Interviewer: A phenylalanine sits on a strand in the middle of our site, on a META domain-containing protein from Campylobacter avium, the putative heat shock protein HslJ.

The target sequence is: MLKKLTLCLFALLFITSCAKNTSELSSEKEKSVLATYELSVMKINNKSIKVPKGFEIILFDDNTLSYKGCNVGFGSYQKSDSEISVQISGLTRKMCEKNLMDLENTFVGAFRGEFKTQTSGKNISFINKNSNFFFNILEK

The starting nanobody is: QVQLQESGGGLVQAGGSLRLSCAASGSTKRIYGMGWYRQAPGKQREFVAISLTRITDYAGSVKGRFTISRDNAKNTVYLQMNSLEPEDTAVYYCNVFLPSFEYWGQGTQVTVSA

Co-folded model of the target and the binder:
């Protein structure tokens, strides 16, 4: 049964047409930053992990996010008053120091799905059953 | 689909400069980021630089010498490579990120002679 190969061939054939220059109005306007959060502590299954400076997420007004840590990545979120749903969809594949790679893998592996949010002063926490992420709110 | 076309590679003496370009065409309105990787003969493909909204990043070996930039109106990413060294010799691949897909270009050869 070679149906998977047939699907791939059909997908390739449909890629050949680029005759339409759909000139979307080129947006010179960049999306606006809503928030920048620097990760300081992760608590995963009741184990606290301190995070060195430089691990950040940036939330944009179009419900996308950017991530910077050892690697950089992108994703999406949906936020309400006291809840946020997050997903990191892609990540660069830079080789970093093992400790930083381990921290990043732990973060990215747990930083997904739905969280309750709690804001206090210049701090915000994302909390669910297994994970608590503590962020410093960076001003822009 | 997205199609990527790299250009600007070539032969240059050590200490010289090159500028690579990569133009994206097709269904480009949801490109989150554009970047560059490279692969020398016999080595694994390695990260060079990326441009996301409000974030740029570089491999340590190129930081300070290479600069990534984007022209979002043209869906084009550039890599300005200054102070080139023989160790920069590689095929340079353009890369773009969309929500569910990652696309790669065909690559452009950069050769730095001593």
């Amino acid at each position: 049964m070679l149906k998977k190969l047939t699907l791939c061939l059909f997908a390739l054939l449909f890629i050949t047409s680029c005759a339409k220059n759909t000139s979307e109005l080129s947006s010179e306007k960049e999306k606006s930053v809503l928030a920048t959060y620097e990760l300081s502590v992760m608590k995963i299954n009741n184990k606290s992990i301190k995070v060195p400076k430089g691990f950040e997420i940036i939330l944009f007004d179009d419900n996308t996010l950017s991530y910077k840590g050892c690697n950089v990545g992108f994703g999406s979120y949906q936020k309400s008053d006291s809840e946020i749903s997050v997903q990191i969809s892609g990540l660069t594949r830079k080789m970093c120091e093992k400790n930083l790679m381990d921290l990043e893998n732990t973060f990215v592996g747990a930083f997904r799905g739905e969280f309750k949010t709690q804001t206090s002063g210049k701090n915000i926490s994302f909390i669910n059953k297994n994970s608590n992420f503590f962020f410093n709110i960076l001003e822009k | 689909q997205v199609q990527l076309q790299e250009s600007g590679g070539g032969l240059v003496q050590a200490g010289g400069s090159l500028r690579l370009s990569c133009a994206a065409s097709g269904s480009t309105k949801r490109i989150y980021g554009m970047g560059w990787y490279r692969q020398a003969p016999g080595k694994q493909r390695e990260f060079v630089a990326i441009s996301l909204t409000r974030i740029t990043d570089y491999a340590g070996s190129v930081k300070g010498r290479f600069t990534i930039s984007r022209d979002n109106a043209k869906n084009t990413v550039y890599l300005q490579m200054n102070s080139l060294e023989p160790e920069d010799t590689a095929v340079y691949y353009c890369n773009v990120f969309l929500p569910s897909f990652e696309y790669w270009g065909q690559g452009t050869q950069v050769t730095v002679s001593a």

What surrounds that ring?

Designer: Beside the target's Phe74 lie strands carrying Phe60, Ser66 and Val72, and a loop bearing Arg93 and Lys94. Numbering runs sequentially along each chain, without an antibody scheme. All structures and binding effects here are computed estimates, untested by experiment.

Interviewer: The binder's Leu98, in CDR3, grazes target Phe74. Which direction does predicted binding move with Leu98Met?

Designer: Nowhere; it stays about flat, so the starting design remains the incumbent. Methionine also just brushes the ring, suggesting that one peripheral hydrophobic chain serves as well as the other.

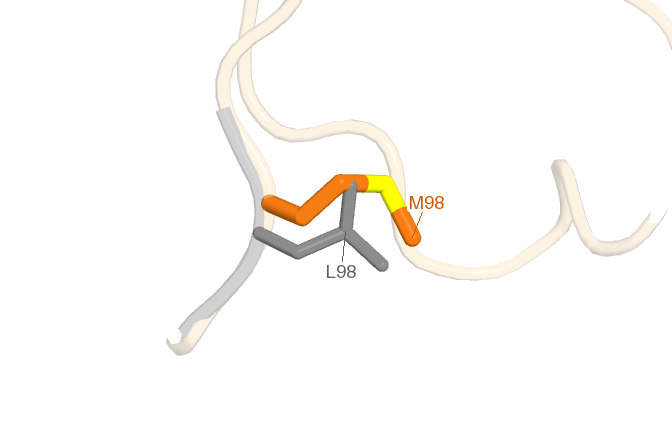
Leu98Met, with no target residue near enough to draw; close-ups show old side chains gray, new ones orange and target residues blue. Only one of the repeated predictions is pictured each time, with dashes for its possible hydrogen bonds; a bond that most other predictions lack is treated as absent in the text.

Interviewer: In CDR2, Thr53 rests against target Lys31 and Phe60. Could Thr53Pro weaken the interaction?

Designer: Unlikely; it should strengthen it, and this candidate becomes the incumbent. Proline keeps both contacts and gains a backbone hydrogen bond to target Ser66. Its ring probably holds the loop in a suitable shape.

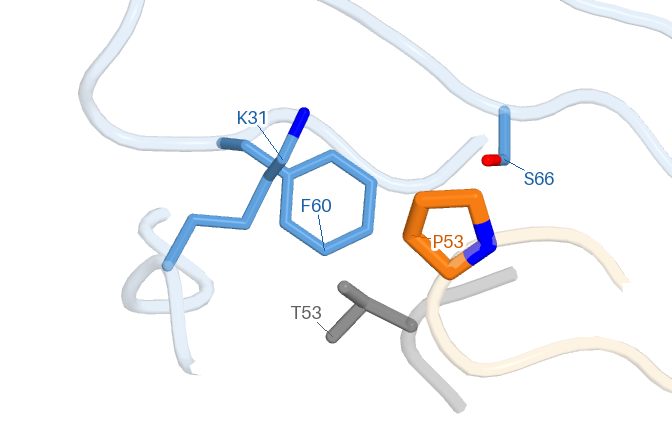
Thr53Pro with target Lys31, Phe60 and Ser66.

Interviewer: CDR1's Tyr32 lies against target Thr64 and Phe74, hydrogen-bonding to Ser66 and the Leu65 backbone. CDR2's Arg54 contacts target Val33 and Phe60. Do Tyr32Trp and Arg54Thr compromise binding relative to the incumbent?

Designer: Yes, severely in the prediction, which finds no reliable docking. Tryptophan is bulkier and lacks tyrosine's hydroxyl, which may matter, but the two edits can't be separated.

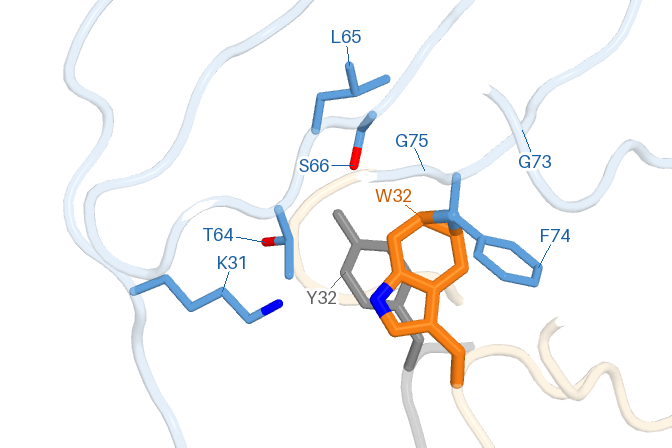
Tyr32Trp with target Thr64, Leu65, Ser66 and Phe74.

Interviewer: From those same residues and contacts, where do Tyr32Lys and Arg54Gly take binding?

Designer: It is predicted to stay about level, and the incumbent stands. Lys32 retains only target Phe74, while Gly54 skims Ile58 and Phe60. The binder shifts, however, bringing its Ile55 against target Tyr67 and Lys68 and its Phe97 against Thr92, perhaps compensating.

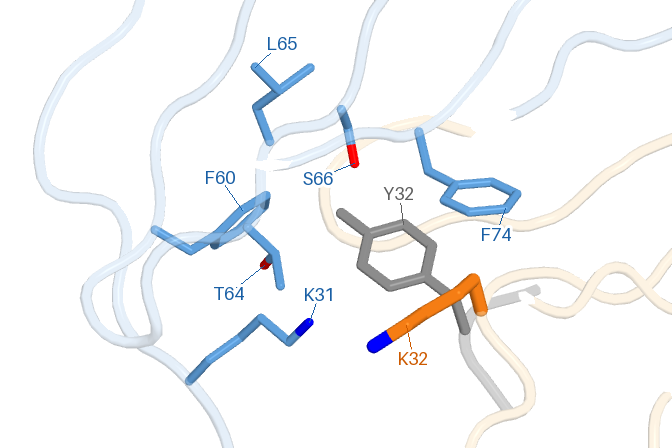
Tyr32Lys with target Thr64, Ser66 and Phe74.

Interviewer: CDR2's Ile55 nestles among target Ile58, Ser66 and Val72, and CDR3's Glu102 forms a salt bridge with target Arg93. Could Ile55Phe with Glu102Tyr weaken the interaction?

Designer: Yes, it likely weakens it greatly, and no credible complex emerges. A ring may crowd the isoleucine's space, and tyrosine gives up the charge pairing. Either could be responsible.

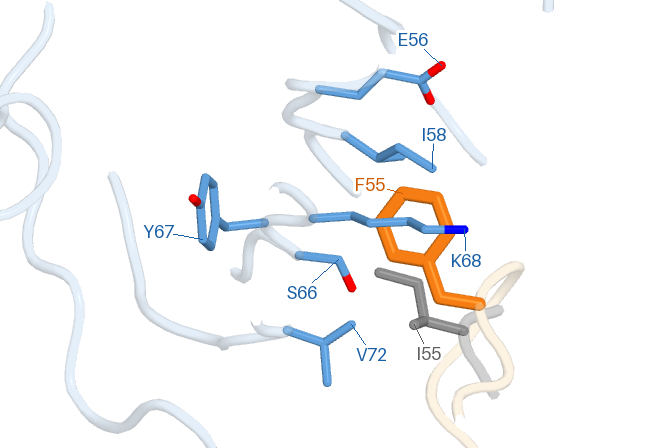
Ile55Phe with target Ile58, Ser66 and Val72.

Interviewer: Also in CDR2, Asp57 touches target Val72 and pairs with Lys94, which the binder's Tyr58 brushes. Do Asp57Gln and Tyr58Lys compromise binding?

Designer: Yes, a large loss is predicted, with the binder's placement uncertain. Removing a negative charge and adding a positive one beside a target lysine plausibly works against the pairing.

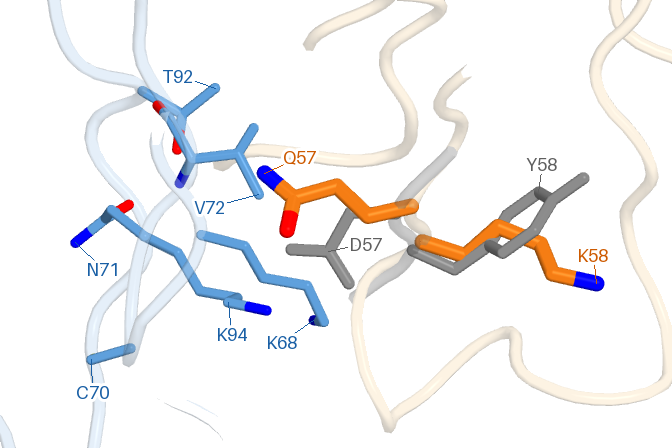
Asp57Gln and Tyr58Lys laid onto the earlier pose, with target Lys68, Val72 and Lys94.

Interviewer: CDR2's Leu52 contacts target Val72 and Gly73, and Leu98 still grazes target Phe74. Which way does binding go with Leu52Val and Leu98Thr?

Designer: Sharply upward in the model, making this the incumbent. Val52 touches only target Val72, and Thr98 remains marginal. Binder Ile55 now reaches target Lys68, and binder Tyr58 makes a backbone hydrogen bond to Lys94. The shorter valine may let CDR2 settle closer, though neither edit is isolated.

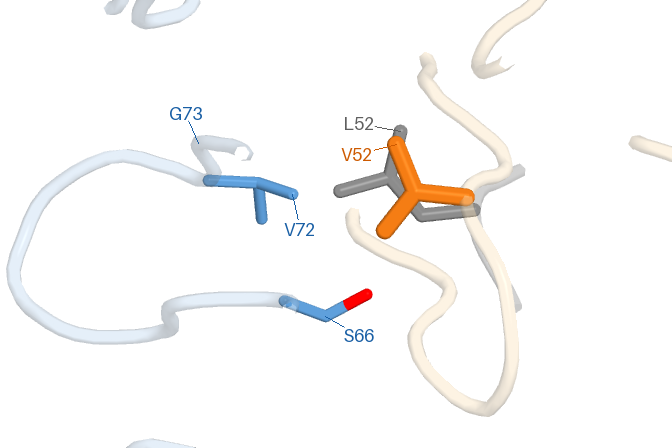
Leu52Val with target Ser66, Val72 and Gly73.

Interviewer: Tyr32 now also bonds to the target's Ser66 backbone, and Val52 sits on target Val72. Could Tyr32Lys with Val52Leu weaken the interaction?

Designer: Yes, it is expected to weaken it greatly. Lys32 keeps target Phe74 but loses the hydrogen bonds, and Leu52 regains Gly73. Binder Ile50 leaves target Val72, Pro53 leaves target Lys31, and Tyr58's backbone bond disappears. Lys32 was tolerated alongside Gly54, so context seems to matter.

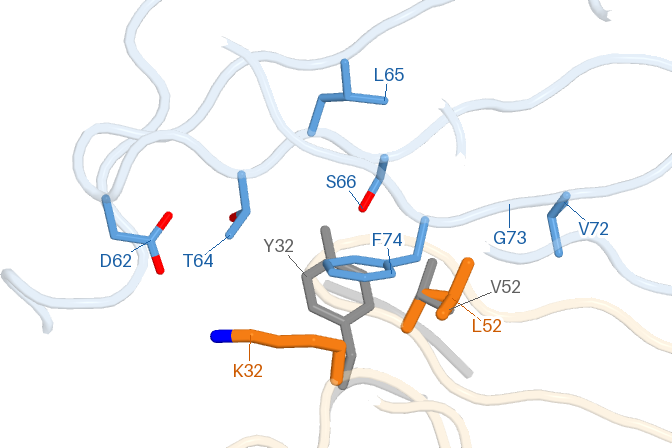
Tyr32Lys and Val52Leu with target Ser66, Val72, Gly73 and Phe74.

Interviewer: Asp57 lies against target Lys68 and Val72 and bridges to Lys94. Does Asp57Tyr alone compromise binding?

Designer: Yes, heavily by prediction, leaving no dependable binding arrangement. This isolates the position: a small acid apparently suits the space between the target's lysines far better than a bulky neutral ring.

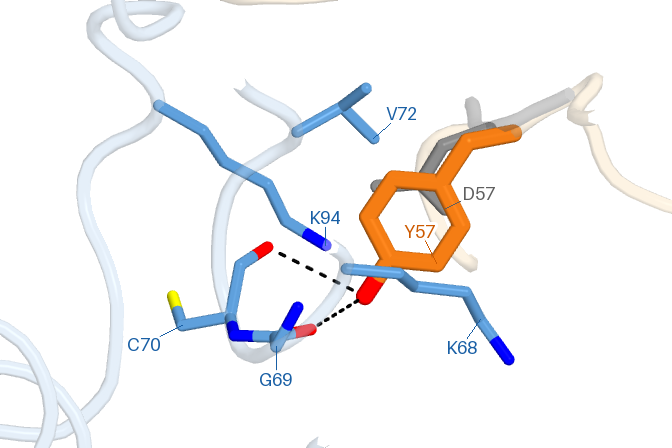
Asp57Tyr with target Lys68, Val72 and Lys94.

Interviewer: CDR2's Ile50 covers target Val72 and Thr92, and Val52 also meets Val72. Which direction does binding move with Ile50Val and Val52Asn?

Designer: Steeply downward, as modelled. Both keep their contacts, Asn52 bonds to the target's Gly73 backbone, and binder Asp57 gains a salt bridge to Lys68, while Tyr32 loses its bond to the target's Ser66 backbone. Smaller, more polar coverage of Val72 may cost more than the new bonds repay.

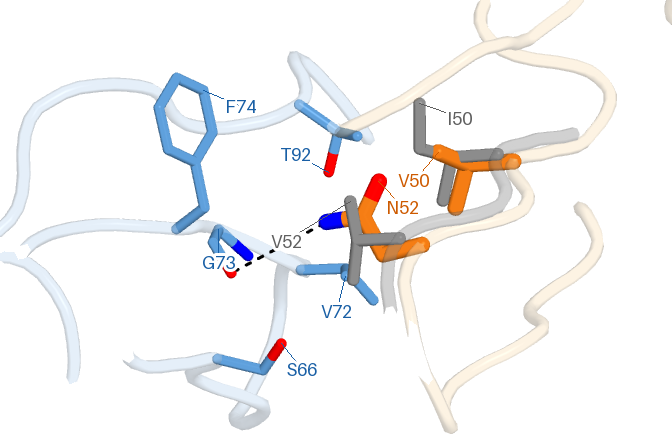
Ile50Val and Val52Asn with target Val72, Gly73 and Thr92.

Interviewer: Arg54 leans on target Val33 and Phe60, while Ile55 spans target Ile58, Ser66, Tyr67, Lys68 and Val72. Could Arg54Lys with Ile55Val weaken the interaction?

Designer: Yes, it likely weakens it. Lys54 preserves arginine's contacts, but Val55 reaches only target Lys68 and Val72. That lost packing is a plausible cause, although the edits come together.

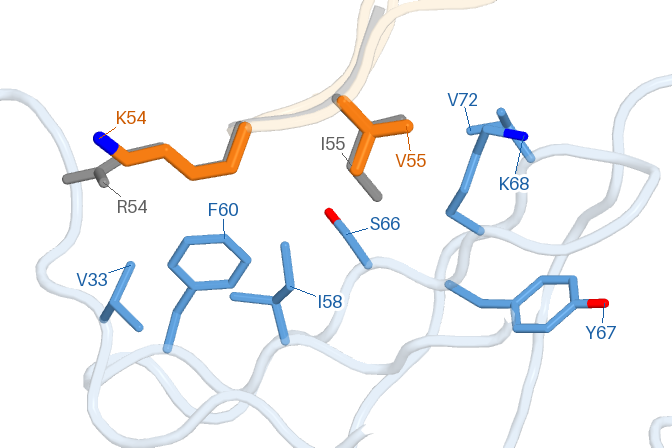
Arg54Lys and Ile55Val with target Val33, Ile58, Phe60, Lys68 and Val72.

Interviewer: Ile50 sits on target Val72 and Thr92, and CDR3's Pro99 skims target Phe74 and Ser89. Do Ile50Leu and Pro99Trp compromise binding?

Designer: Yes, the predicted drop is large, and the model can't place the binder with confidence. Leucine branches differently, and tryptophan adds bulk while freeing the backbone; either might disturb the fit.

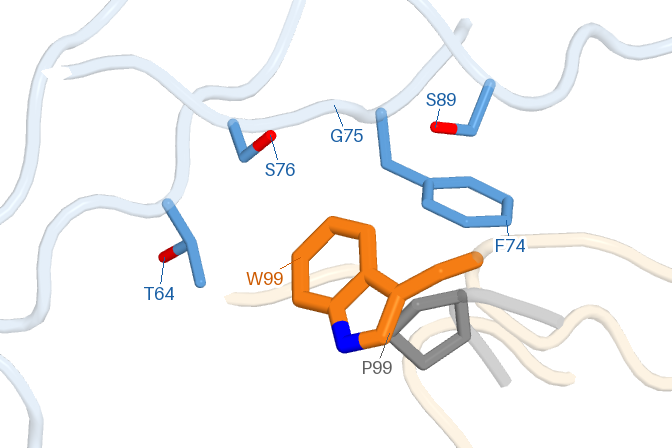
Pro99Trp with target Phe74 and Ser89.

Interviewer: Pro53 contacts target Lys31 and Phe60 and bonds through its backbone to Ser66. CDR3's Phe97 rests on target Phe74. Where does binding go with Pro53Asn and Phe97Ile?

Designer: Far downward, by prediction. Ile97 still meets target Phe74, and Asn53 keeps its packing and hydrogen-bonds to target Lys31 and Ser66. Binder Arg54 gains a bond to Lys31's backbone, but Tyr32 loses its bonds to target Leu65 and Ser66. Asparagine may be competing with the tyrosine, though isoleucine could contribute.

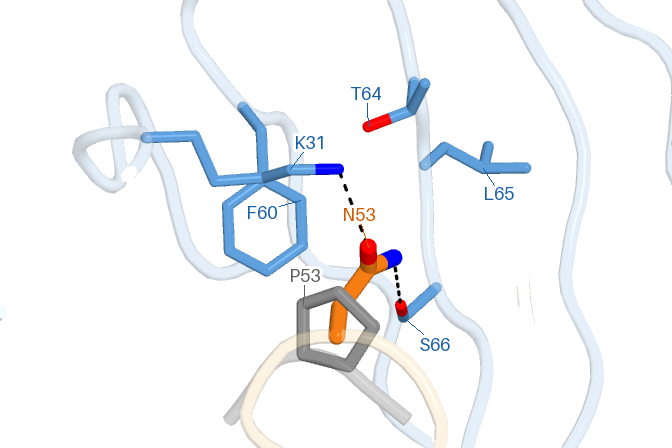
Pro53Asn with target Lys31, Phe60, Leu65 and Ser66.

Interviewer: Back to Arg54, against target Val33 and Phe60. Could Arg54Tyr weaken the interaction?

Designer: Yes, it should weaken it considerably. Yet tyrosine keeps that packing and adds hydrogen bonds to target Glu30 and the Lys31 backbone. The contacts don't explain this loss.

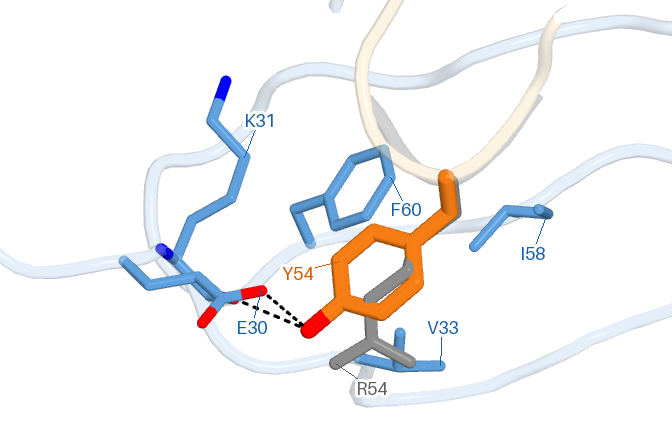
Arg54Tyr with target Glu30, Lys31, Val33 and Phe60.

Interviewer: Pro53 still engages target Lys31, Phe60 and Ser66, and Asp57 meets target Lys68, Val72 and Lys94. Do Pro53Phe and Asp57Asn compromise binding?

Designer: Yes, drastically in the model, with no trustworthy docking. Phenylalanine trades proline's constraint for bulk, and asparagine drops the charge. Every candidate lacking Asp57 fares poorly, but this pair can't apportion the loss.

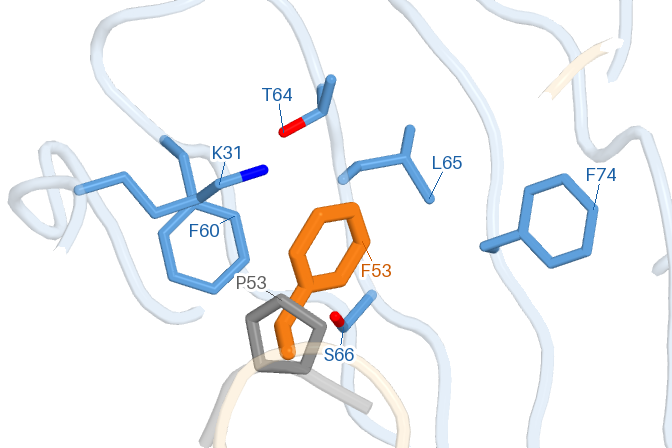
Pro53Phe laid onto the earlier pose, with target Lys31, Phe60 and Ser66.

Interviewer: CDR1's Lys29 has no steady target contact, and Phe97 lies on target Phe74. Which direction does binding move with Lys29Ser and Phe97Met?

Designer: Upward in the prediction, giving a new incumbent. Ser29 makes no lasting contact either, and Met97 stays on target Phe74. Binder Pro99 now presses on that ring and Asp57 bridges to target Lys68, though Tyr32 loses its bond to the target's Ser66 backbone. Flexible methionine may help CDR3 settle, or shedding a positive charge may suit this basic site.

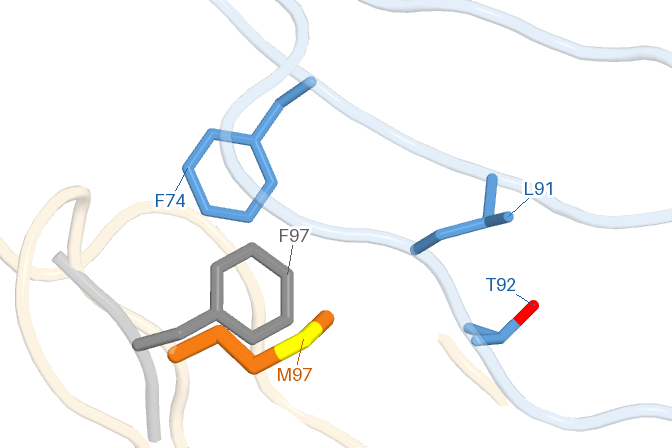
Phe97Met with target Phe74, Leu91 and Thr92.

Interviewer: Which design is best overall?

Designer: That one, carrying Lys29Ser, Leu52Val, Thr53Pro, Phe97Met and Leu98Thr. It is predicted to bind far better than the start, with a confidently modelled interface.

Its sequence is: QVQLQESGGGLVQAGGSLRLSCAASGSTSRIYGMGWYRQAPGKQREFVAISVPRITDYAGSVKGRFTISRDNAKNTVYLQMNSLEPEDTAVYYCNVMTPSFEYWGQGTQVTVSA

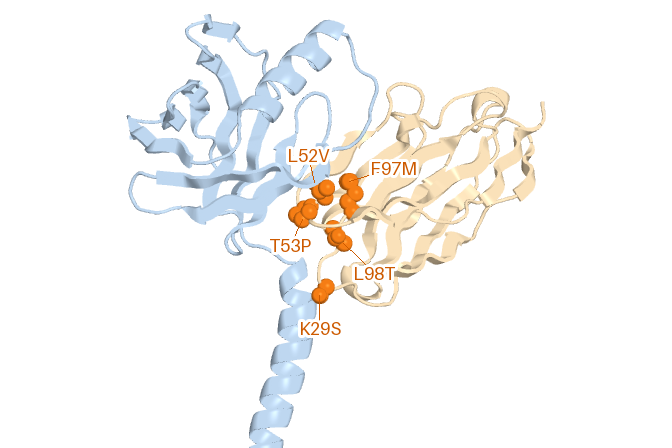
The final complex, target pale blue and binder pale orange, with side chains that differ from the start as orange spheres.

Interviewer: So what does this target want from a binder?

Designer: The predictions favor aliphatic side chains around target Val72: isoleucine at binder positions 50 and 55, and compact valine at 52. They favor proline at 53, by target Phe60 and Ser66, with arginine at 54. Target Phe74 is covered by binder Met97, Pro99 and Tyr32, whose hydrogen bonds also reach target Leu65 and Ser66.

Acids face the basic residues: binder Asp57 pairs with target Lys68 and Lys94, and Glu102 with Arg93. In the framework, Tyr37 bonds to the target's Arg93 backbone and Phe47 lies against Thr92 and Lys94, though neither is varied.

The predictions argue against losing the acid at 57 or introducing large rings in CDR2, and against trading snug packing for extra hydrogen bonds. Only the edits Thr53Pro, Asp57Tyr, Arg54Tyr and Leu98Met stand alone, so the other preferences are more tentative.